# Editing an antibody Fv against a freshwater metagenome protein

The starting design is an antibody Fv of 232 residues, and modelling cannot say with confidence how it sits on its target, an unannotated protein from a freshwater metagenome. Every structure and binding effect described here is computed, not measured.

Target sequence: MGTPRKCPDCGTKLVPIVFGMPGPELFDQARQGNVILGGCCIMPINPTRGCTQCGWEYMPPPTDEFEEQYLRELLSRDE

Starting design: VH: QVQLVESGAEVKKPGSSVKVSCKASGGSLRDYPISWVRQAPGQGPEWMGGIIPGYDFTKYAPKFQGRVTITADDFAGTVYMELSSLRSEDTAMYYCAKIEQGGFGYYLDVWGKGTTVTVSS VL: QSVLTQPPSVSAAPGQKVTISCSGSSSRIGYKFVSWYQQLPGTAPKLLIYDNKNRPSGIPDRFSGSKSGTSATLGITGLQTGDEADYYCGTSGRSDLFIIVFGGGTKLTVL

Modelled complex:
């Protein structure tokens, strides 16, 4: 299954997004451009790769009805 | 409440460089992620890059990659932005701003007053 | 040209309500988190709204924010002459710790 390899907006190679509290090794990897720091908060669906240059994020397709409903609610109109 | 102050206005010739500092009035920027944002006359803000000073961790907007360098002096609590190979279109107001995280997203909660960089021959 | 589109200007009389839109795509608004900034003439921008709808301390509740699909909206009720300013939307993701993408701005005139 083809996760995109390059950012569609700027062409920069996409890197993994790593969630959790960063330690020194994770900061070193992010400094080297190998990963993006995603923060400590996890949602049912999260972006998995991103562009270090422009902030484009790959949101994977939902894998079941629960994830599909969550994504639909995330994108729905606020009333 | 933290206030951010950029260094004074500068007039520069094309092809030269400028280095702007950013200091907190009531503390140190050592632990604050800082963005640099510019605003050309009559235009909207444009993000240039940012730094987490304690970890010397930087990111740059693609438009400025290769021309901008953001650094920090952790003991002085000061962040710097240096823009090289200046052109007339670099004439703008330059701001430092504190990056803050909400529940999920990031935003700029404290902005400096700004400093003008004018590039003219 | 900004990837976030705002109307160039809006106007209304004192006491009325306006809305200012910020349009993009799912990758630029739908999956992102919106902040709004007020820039009074001759001043630096000031945060009005973060995380789509939250007001920082000191911002009155007549300022509101919302997001739906590929668009975000700033609402201002009870308009005052002091609200005359430029307004910018900004977006960030969860994974782009530093990258804030701004809209082109909307000039609000209070007549």
């Amino acid at each position: 299954m083809g996760t995109p390899r390059k950012c569609p907006d700027c062409g920069t190679k996409l890197v993994p997004i790593v969630f959790g509290m960063p330690g020194p090794e994770l900061f070193d990897q992010a400094r080297q451009g190998n990963v993006i720091l995603g923060g400590c908060c996890i949602m049912p669906i999260n972006p998995t790769r991103g562009c270090t240059q422009c902030g484009w994020e790959y949101m994977p397709p939902p894998t079941d009805e629960f994830e599909e409903q969550y994504l639909r609610e995330l994108l729905s109109r606020d009333e | 409440q933290v206030q951010l102050v950029e260094s004074g206005a500068e007039v520069k010739k094309p092809g030269s460089s400028v280095k702007v500092s950013c200091k907190a009035s009531g503390g140190s920027l050592r632990d604050y992620p800082i963005s640099w944002v510019r605003q050309a006359p009559g235009q909207g803000p444009e993000w240039m890059g940012g730094i987490i000073p304690g970890y010397d961790f930087t990111k740059y907007a693609p438009k400025f990659q290769g021309r901008v360098t953001i650094t920090a002096d952790d003991f002085a609590g000061t962040v710097y932005m240096e823009l090289s190979s200046l052109r007339s279109e670099d004439t703008a107001m330059y701001y430092c701003a504190k990056i803050e995280q909400g529940g999920f997203g990031y935003y700029l909660d404290v902005w400096g007053k700004g400093t003008t960089v004018t590039v003219s021959s | 040209q900004s990837v976030l589109t705002q109307p160039p200007s809006v106007s209304a009389a004192p006491g009325q309500k306006v809305t200012i839109s910020c349009s993009g795509s799912s990758s630029r608004i739908g999956y992102k988190f919106v902040s709004w900034y007020q820039q009074l003439p001759g001043t630096a921008p000031k945060l009005l709204i973060y995380d789509n709808k939250n007001r920082p301390s000191g911002i009155p509740d007549r300022f509101s924010g919302s997001k739906s699909g590929t668009s975000a909206t700033l609402g201002i009720t009870g308009l005052q002459t002091g609200d005359e300013a430029d307004y910018y939307c900004g977006t960030s993701g969860r994974s782009d710790l530093f990258i804030i993408v701004f809209g082109g701005g909307t000039k609000l005139t209070v007549l």

Binder residues are marked HC (heavy chain) or LC (light chain) and numbered sequentially along each chain, not by an antibody numbering scheme. Each mutant is made from the running best and compared with it, beginning with the starting design.

## 1. LC D96N

What does LC D96N do to affinity for the target?

Prediction: Nothing meaningful; affinity holds steady. The edit removes a negative charge from CDR-L3 while preserving side-chain size. Neither version has a dependable pose, and the edit is dropped.

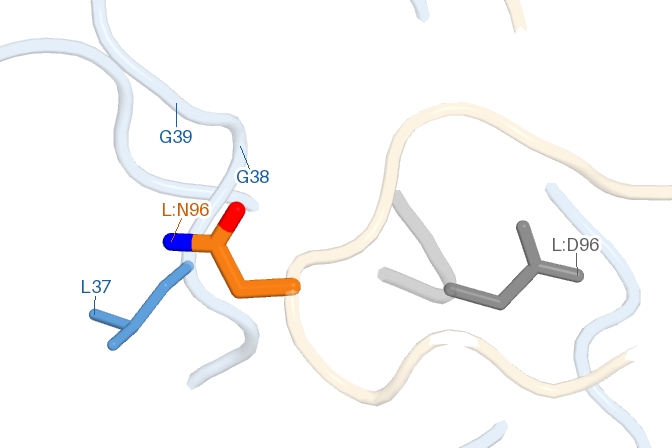
LC D96N near target L37, G38 and G39, with the old binder laid onto the new pose, the old side chain gray, the new one orange and target residues blue. Throughout, dashed lines are the polar contacts of just the one model drawn; a bond that most other predictions lack is treated as absent in the text.

## 2. HC F104V

Does HC F104V improve or worsen binding?

Prediction: Neither; it looks neutral. An aromatic ring in CDR-H3 gives way to a small branched side chain. The binder's placement remains uncertain, and phenylalanine stays.

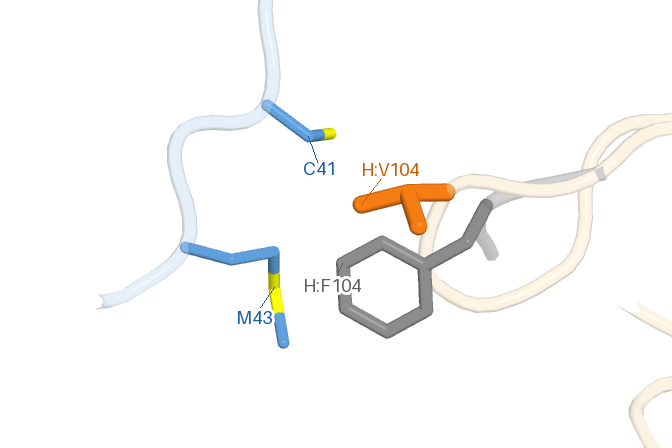
HC F104V with target C41 and M43.

## 3. LC K32R

Does LC K32R make the Fv a weaker binder?

Prediction: No, binding is about the same. Arginine keeps this CDR-L1 position long and positively charged. No reliable pose emerges, and the edit is not kept.

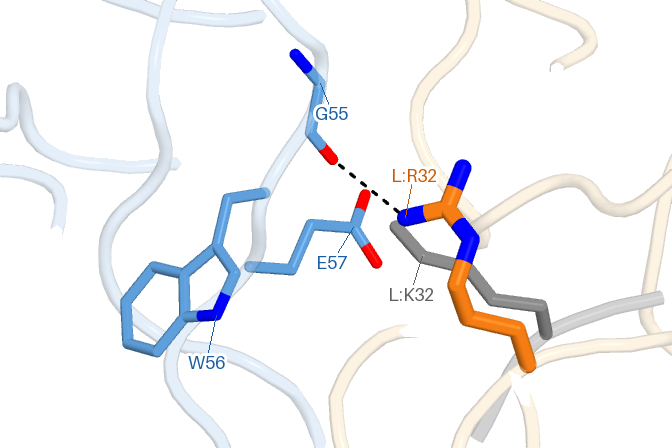
LC K32R with target G55, W56 and E57.

## 4. HC I52M/F57L and LC I99L

How do HC I52M/F57L and LC I99L affect affinity?

Prediction: Affinity hardly moves. The two CDR-H2 edits and the CDR-L3 edit exchange one hydrophobic shape for another. The interface is still undefined, and the running best is unchanged.

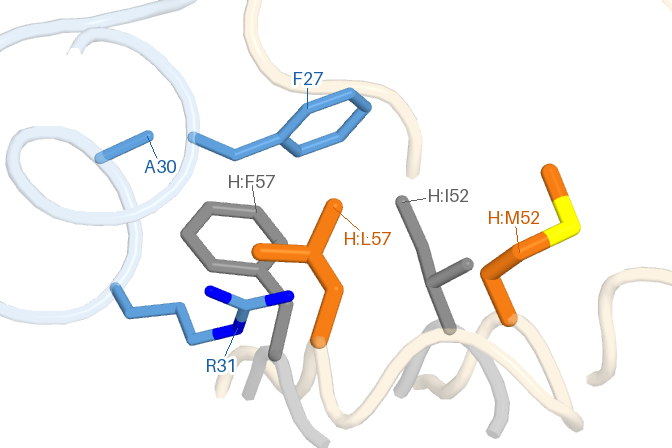
HC I52M/F57L with target F27, A30 and R31.

## 5. HC D56R and LC G93K/I99L

Is binding better or worse with HC D56R and LC G93K/I99L?

Prediction: Worse. A charge reversal in CDR-H2 and a new lysine in CDR-L3 make the loops more positive, alongside a conservative leucine swap. This mutant cannot separate their effects and offers no trustworthy contacts. It is discarded.

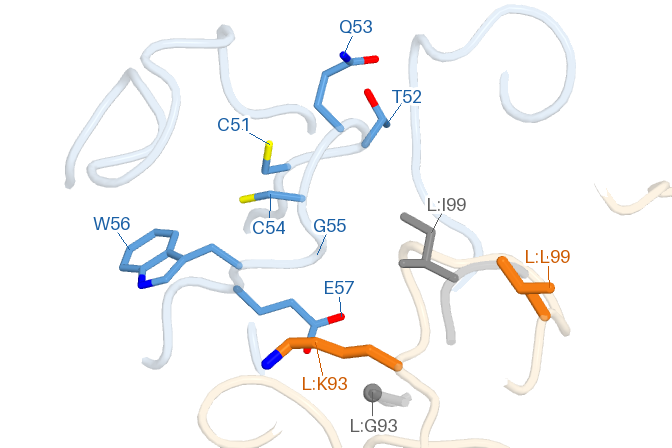
LC G93K/I99L with the target stretch from C51 to E57.

## 6. LC G30P/Y31E/L97Y

Does LC G30P/Y31E/L97Y weaken binding?

Prediction: Yes, binding is weaker. CDR-L1 trades a flexible glycine for a rigid proline and an aromatic ring for an acid, while CDR-L3 gains a bulkier side chain. Without a settled pose the cause stays open, and none of the edits is kept.

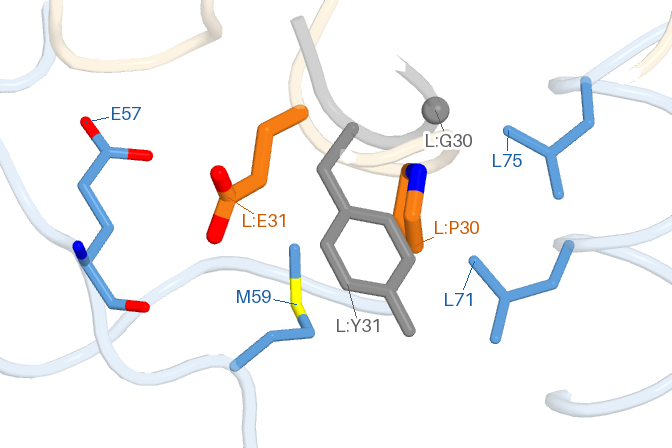
LC G30P/Y31E with target E57, M59, L71 and L75.

## 7. HC F104W

What happens to affinity with HC F104W?

Prediction: It holds steady. A larger ring fares like the smaller valine of mutant 2, suggesting that size at this CDR-H3 position is not what limits the starting design. The pose is unresolved, and phenylalanine stays.

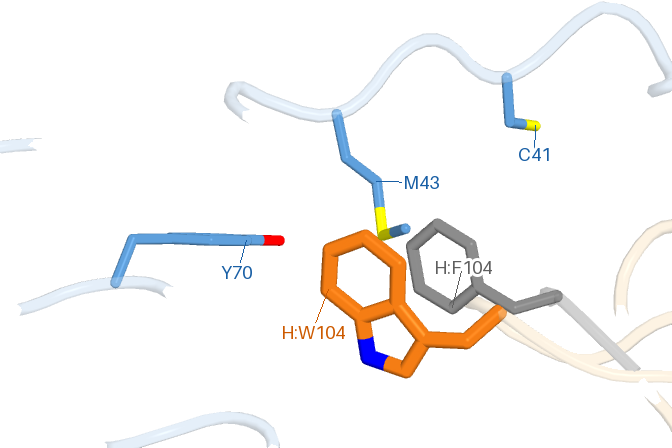
HC F104W with target C41, M43 and Y70.

## 8. HC Y55I and LC S27L/I99S

Do HC Y55I and LC S27L/I99S help or hurt binding?

Prediction: They hurt it. CDR-H2 loses an aromatic ring, CDR-L1 gains a hydrophobic side chain, and CDR-L3 exchanges one for a small polar serine. No reliable contacts explain the decline, and the mutant is set aside.

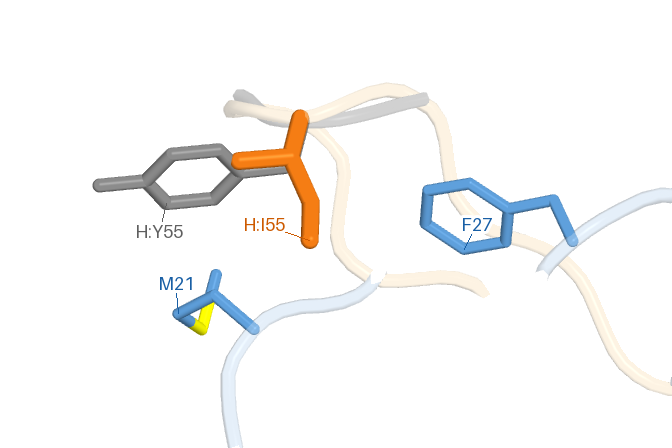
HC Y55I with target M21 and F27, the old binder laid onto the new pose.

## 9. HC Y55D

Is the Fv a weaker binder with HC Y55D?

Prediction: No, binding is essentially unchanged. Replacing tyrosine with a short acid is chemically drastic, so the starting design, still uncertainly placed, seems to depend little on this CDR-H2 ring. The edit is not carried forward.

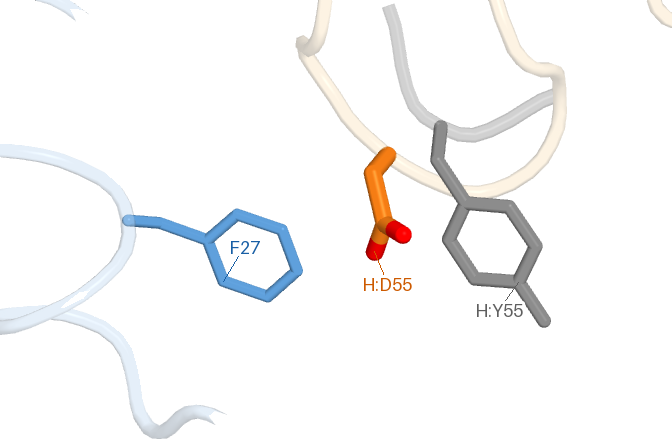
HC Y55D with target F27, the old binder laid onto the new pose.

## 10. LC G93K

What does LC G93K alone do to affinity?

Prediction: Lowers it. This isolates one edit of mutant 5 and may account for that decline. CDR-L3 may need glycine's small size or backbone freedom here, though there is no firm pose to confirm it. Glycine stays.

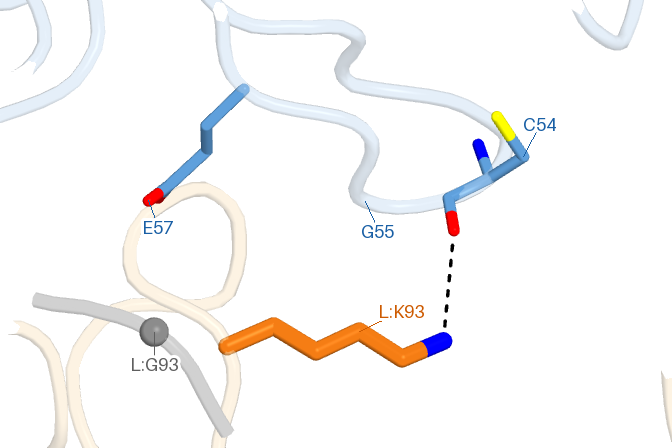
LC G93K with target C54, G55 and E57.

## 11. HC I52V

Can you tell whether HC I52V improves or worsens binding?

Prediction: It appears to do neither. Valine shortens this CDR-H2 side chain by one carbon, leaving it branched and hydrophobic. Placement is still in doubt, and the starting design remains the running best.

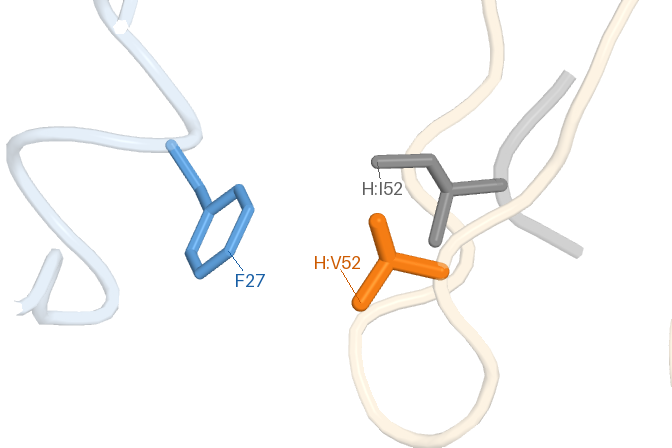
HC I52V with target F27.

## 12. LC K32M

Does LC K32M make the Fv a weaker binder?

Prediction: No, a far stronger one. The binder now adopts a credible pose, with LC M32 in CDR-L1 resting against W56 on a target strand.

Methionine is long and flexible like lysine, but uncharged. Since arginine makes no real difference in mutant 3, a reasonable inference is that this patch prefers a nonpolar side chain to a positive one, which is costly to pull out of water. This mutant becomes the running best.

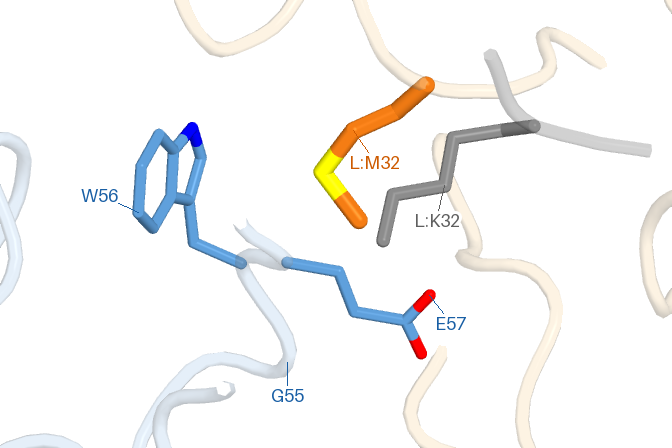
LC K32M with target G55, W56 and E57.

## 13. LC R28W/N52Y/R94L

How does LC R28W/N52Y/R94L change affinity?

Prediction: It lowers it sharply. In the running best, LC R28 in CDR-L1 forms a salt bridge with target D9 and a hydrogen bond to the backbone of target C54. LC N52 in CDR-L2 hydrogen-bonds to target S76 and the backbone of target L75. LC R94 in CDR-L3 hydrogen-bonds to the backbone of target C41 and lies against target M43 and P47.

The largely hydrophobic replacements are poorly suited to these polar roles, which may explain why the mutant loses its defined pose. No single edit can be blamed, and all are dropped.

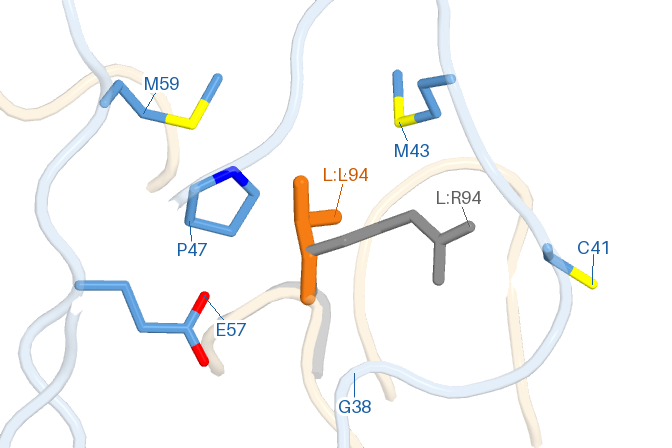
LC R94L with target C41, M43, P47 and E57.

## 14. LC R28L/N52D/I99L

Does LC R28L/N52D/I99L improve or worsen binding?

Prediction: Worsens it greatly, and the pose again becomes uncertain. LC L28 cannot form the salt bridge to target D9. LC D52 lacks the amide that can donate a hydrogen bond to the backbone of target L75. LC I99L reshapes a side chain that sits against target C54 and G55.

This mutant and mutant 13 both replace LC R28 and N52, which casts suspicion on that pair without isolating either. The running best stands.

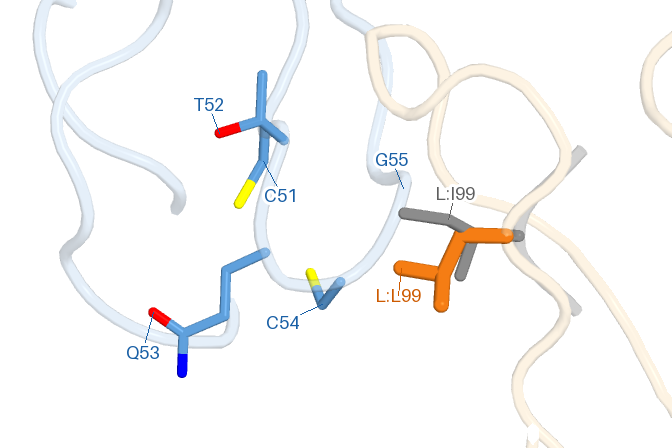
LC I99L with target C51 to G55, the mutant laid onto the earlier design's pose.

## 15. HC F57L and LC D96W/L97N

Do HC F57L and LC D96W/L97N weaken binding?

Prediction: No, they strengthen it greatly. In CDR-L3, LC D96 touches target L37 and shares a backbone-to-backbone hydrogen bond with it. LC W96 keeps both interactions and extends across target G38, G39 and C40, where glycines plausibly leave room for a flat ring. LC N97 preserves leucine's contact with target I36 and adds a hydrogen bond to the backbone of target C51.

In CDR-H2, HC L57 still meets target F27 and L37 but gives up phenylalanine's contacts with target A30 and R31. Elsewhere, LC M32 now reaches target G55, and LC S95 reaches target G38.

The new contacts point toward CDR-L3 as the source of the gain, but none of these edits is tested alone. All three join LC K32M in the running best.

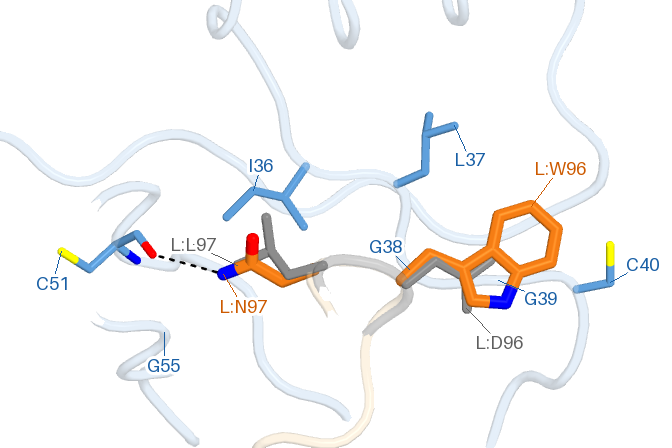
LC D96W/L97N with target I36 to C40, C51 and G55.

## 16. LC G30R/S95N/I99F

What does LC G30R/S95N/I99F do to affinity?

Prediction: Lowers it by a wide margin. LC G30 in CDR-L1 only grazes target L75, whereas arginine forms a salt bridge with target E79 but also presses against the like-charged target R77. In CDR-L3, LC N95 adds contacts with target I17 and I36 and keeps a side-chain hydrogen bond to target E57, while losing the one made by serine's backbone. LC F99 reaches target Q53 as well as C54 and G55.

Elsewhere, LC W96 gains contact with target P22, but LC S27 parts from target P8 and LC R94 from target P47. Repulsion and the lost interactions may outweigh the additions, although the contacts do not clearly explain so large a drop. The edits are discarded.

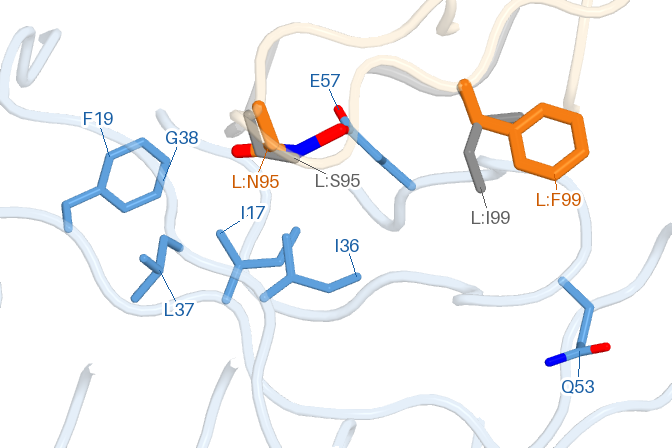
LC S95N/I99F with target I17, I36, G38, Q53 and E57.

## The resulting design

The overall best is mutant 15, carrying HC F57L and LC K32M/D96W/L97N. It is predicted to bind far better than the starting design, and its interface is modelled with moderate confidence.

Final design: VH: QVQLVESGAEVKKPGSSVKVSCKASGGSLRDYPISWVRQAPGQGPEWMGGIIPGYDLTKYAPKFQGRVTITADDFAGTVYMELSSLRSEDTAMYYCAKIEQGGFGYYLDVWGKGTTVTVSS VL: QSVLTQPPSVSAAPGQKVTISCSGSSSRIGYMFVSWYQQLPGTAPKLLIYDNKNRPSGIPDRFSGSKSGTSATLGITGLQTGDEADYYCGTSGRSWNFIIVFGGGTKLTVL

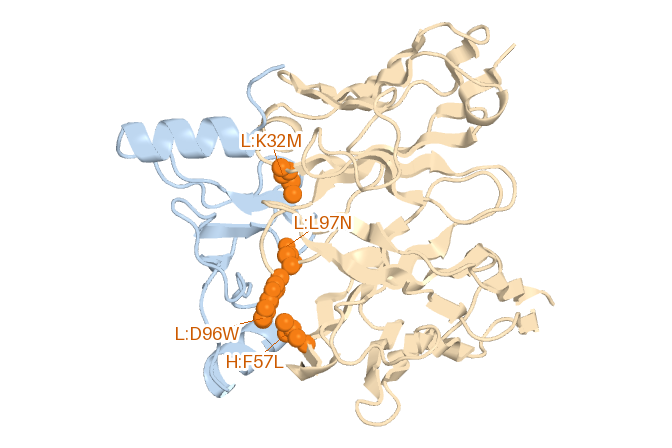
The whole final complex, with the target pale blue, the binder pale orange and side chains that differ from the start as orange spheres.

## What this target wants from a binder

The predictions favor an interface carried mainly by CDR-L1 and CDR-L3. The clearest preference is for an uncharged, flexible methionine at LC 32, against target G55 and W56. Favored as a group are a broad aromatic at LC 96 over target L37 to C40, an amide at LC 97 bonding to the backbone of target C51, and leucine at HC 57 against target F27 and L37.

Around these, the models favor keeping the polar contacts: LC R28 with target D9, LC N52 with target S76, LC R94 with the backbone of target C41, and LC S95 with target E57. Their support comes from modelled contacts and combined edits only. HC Y55 meets target F27 and HC F104 meets target L74, but single edits there are tried only before a pose emerges, so their importance is unsettled.

The predictions argue against a positive charge at LC 32, lysine in place of LC G93, and stripping several polar contacts at once. Placing arginine beside target R77 also deserves caution, as that mutant is computed to bind much more weakly despite its new contacts.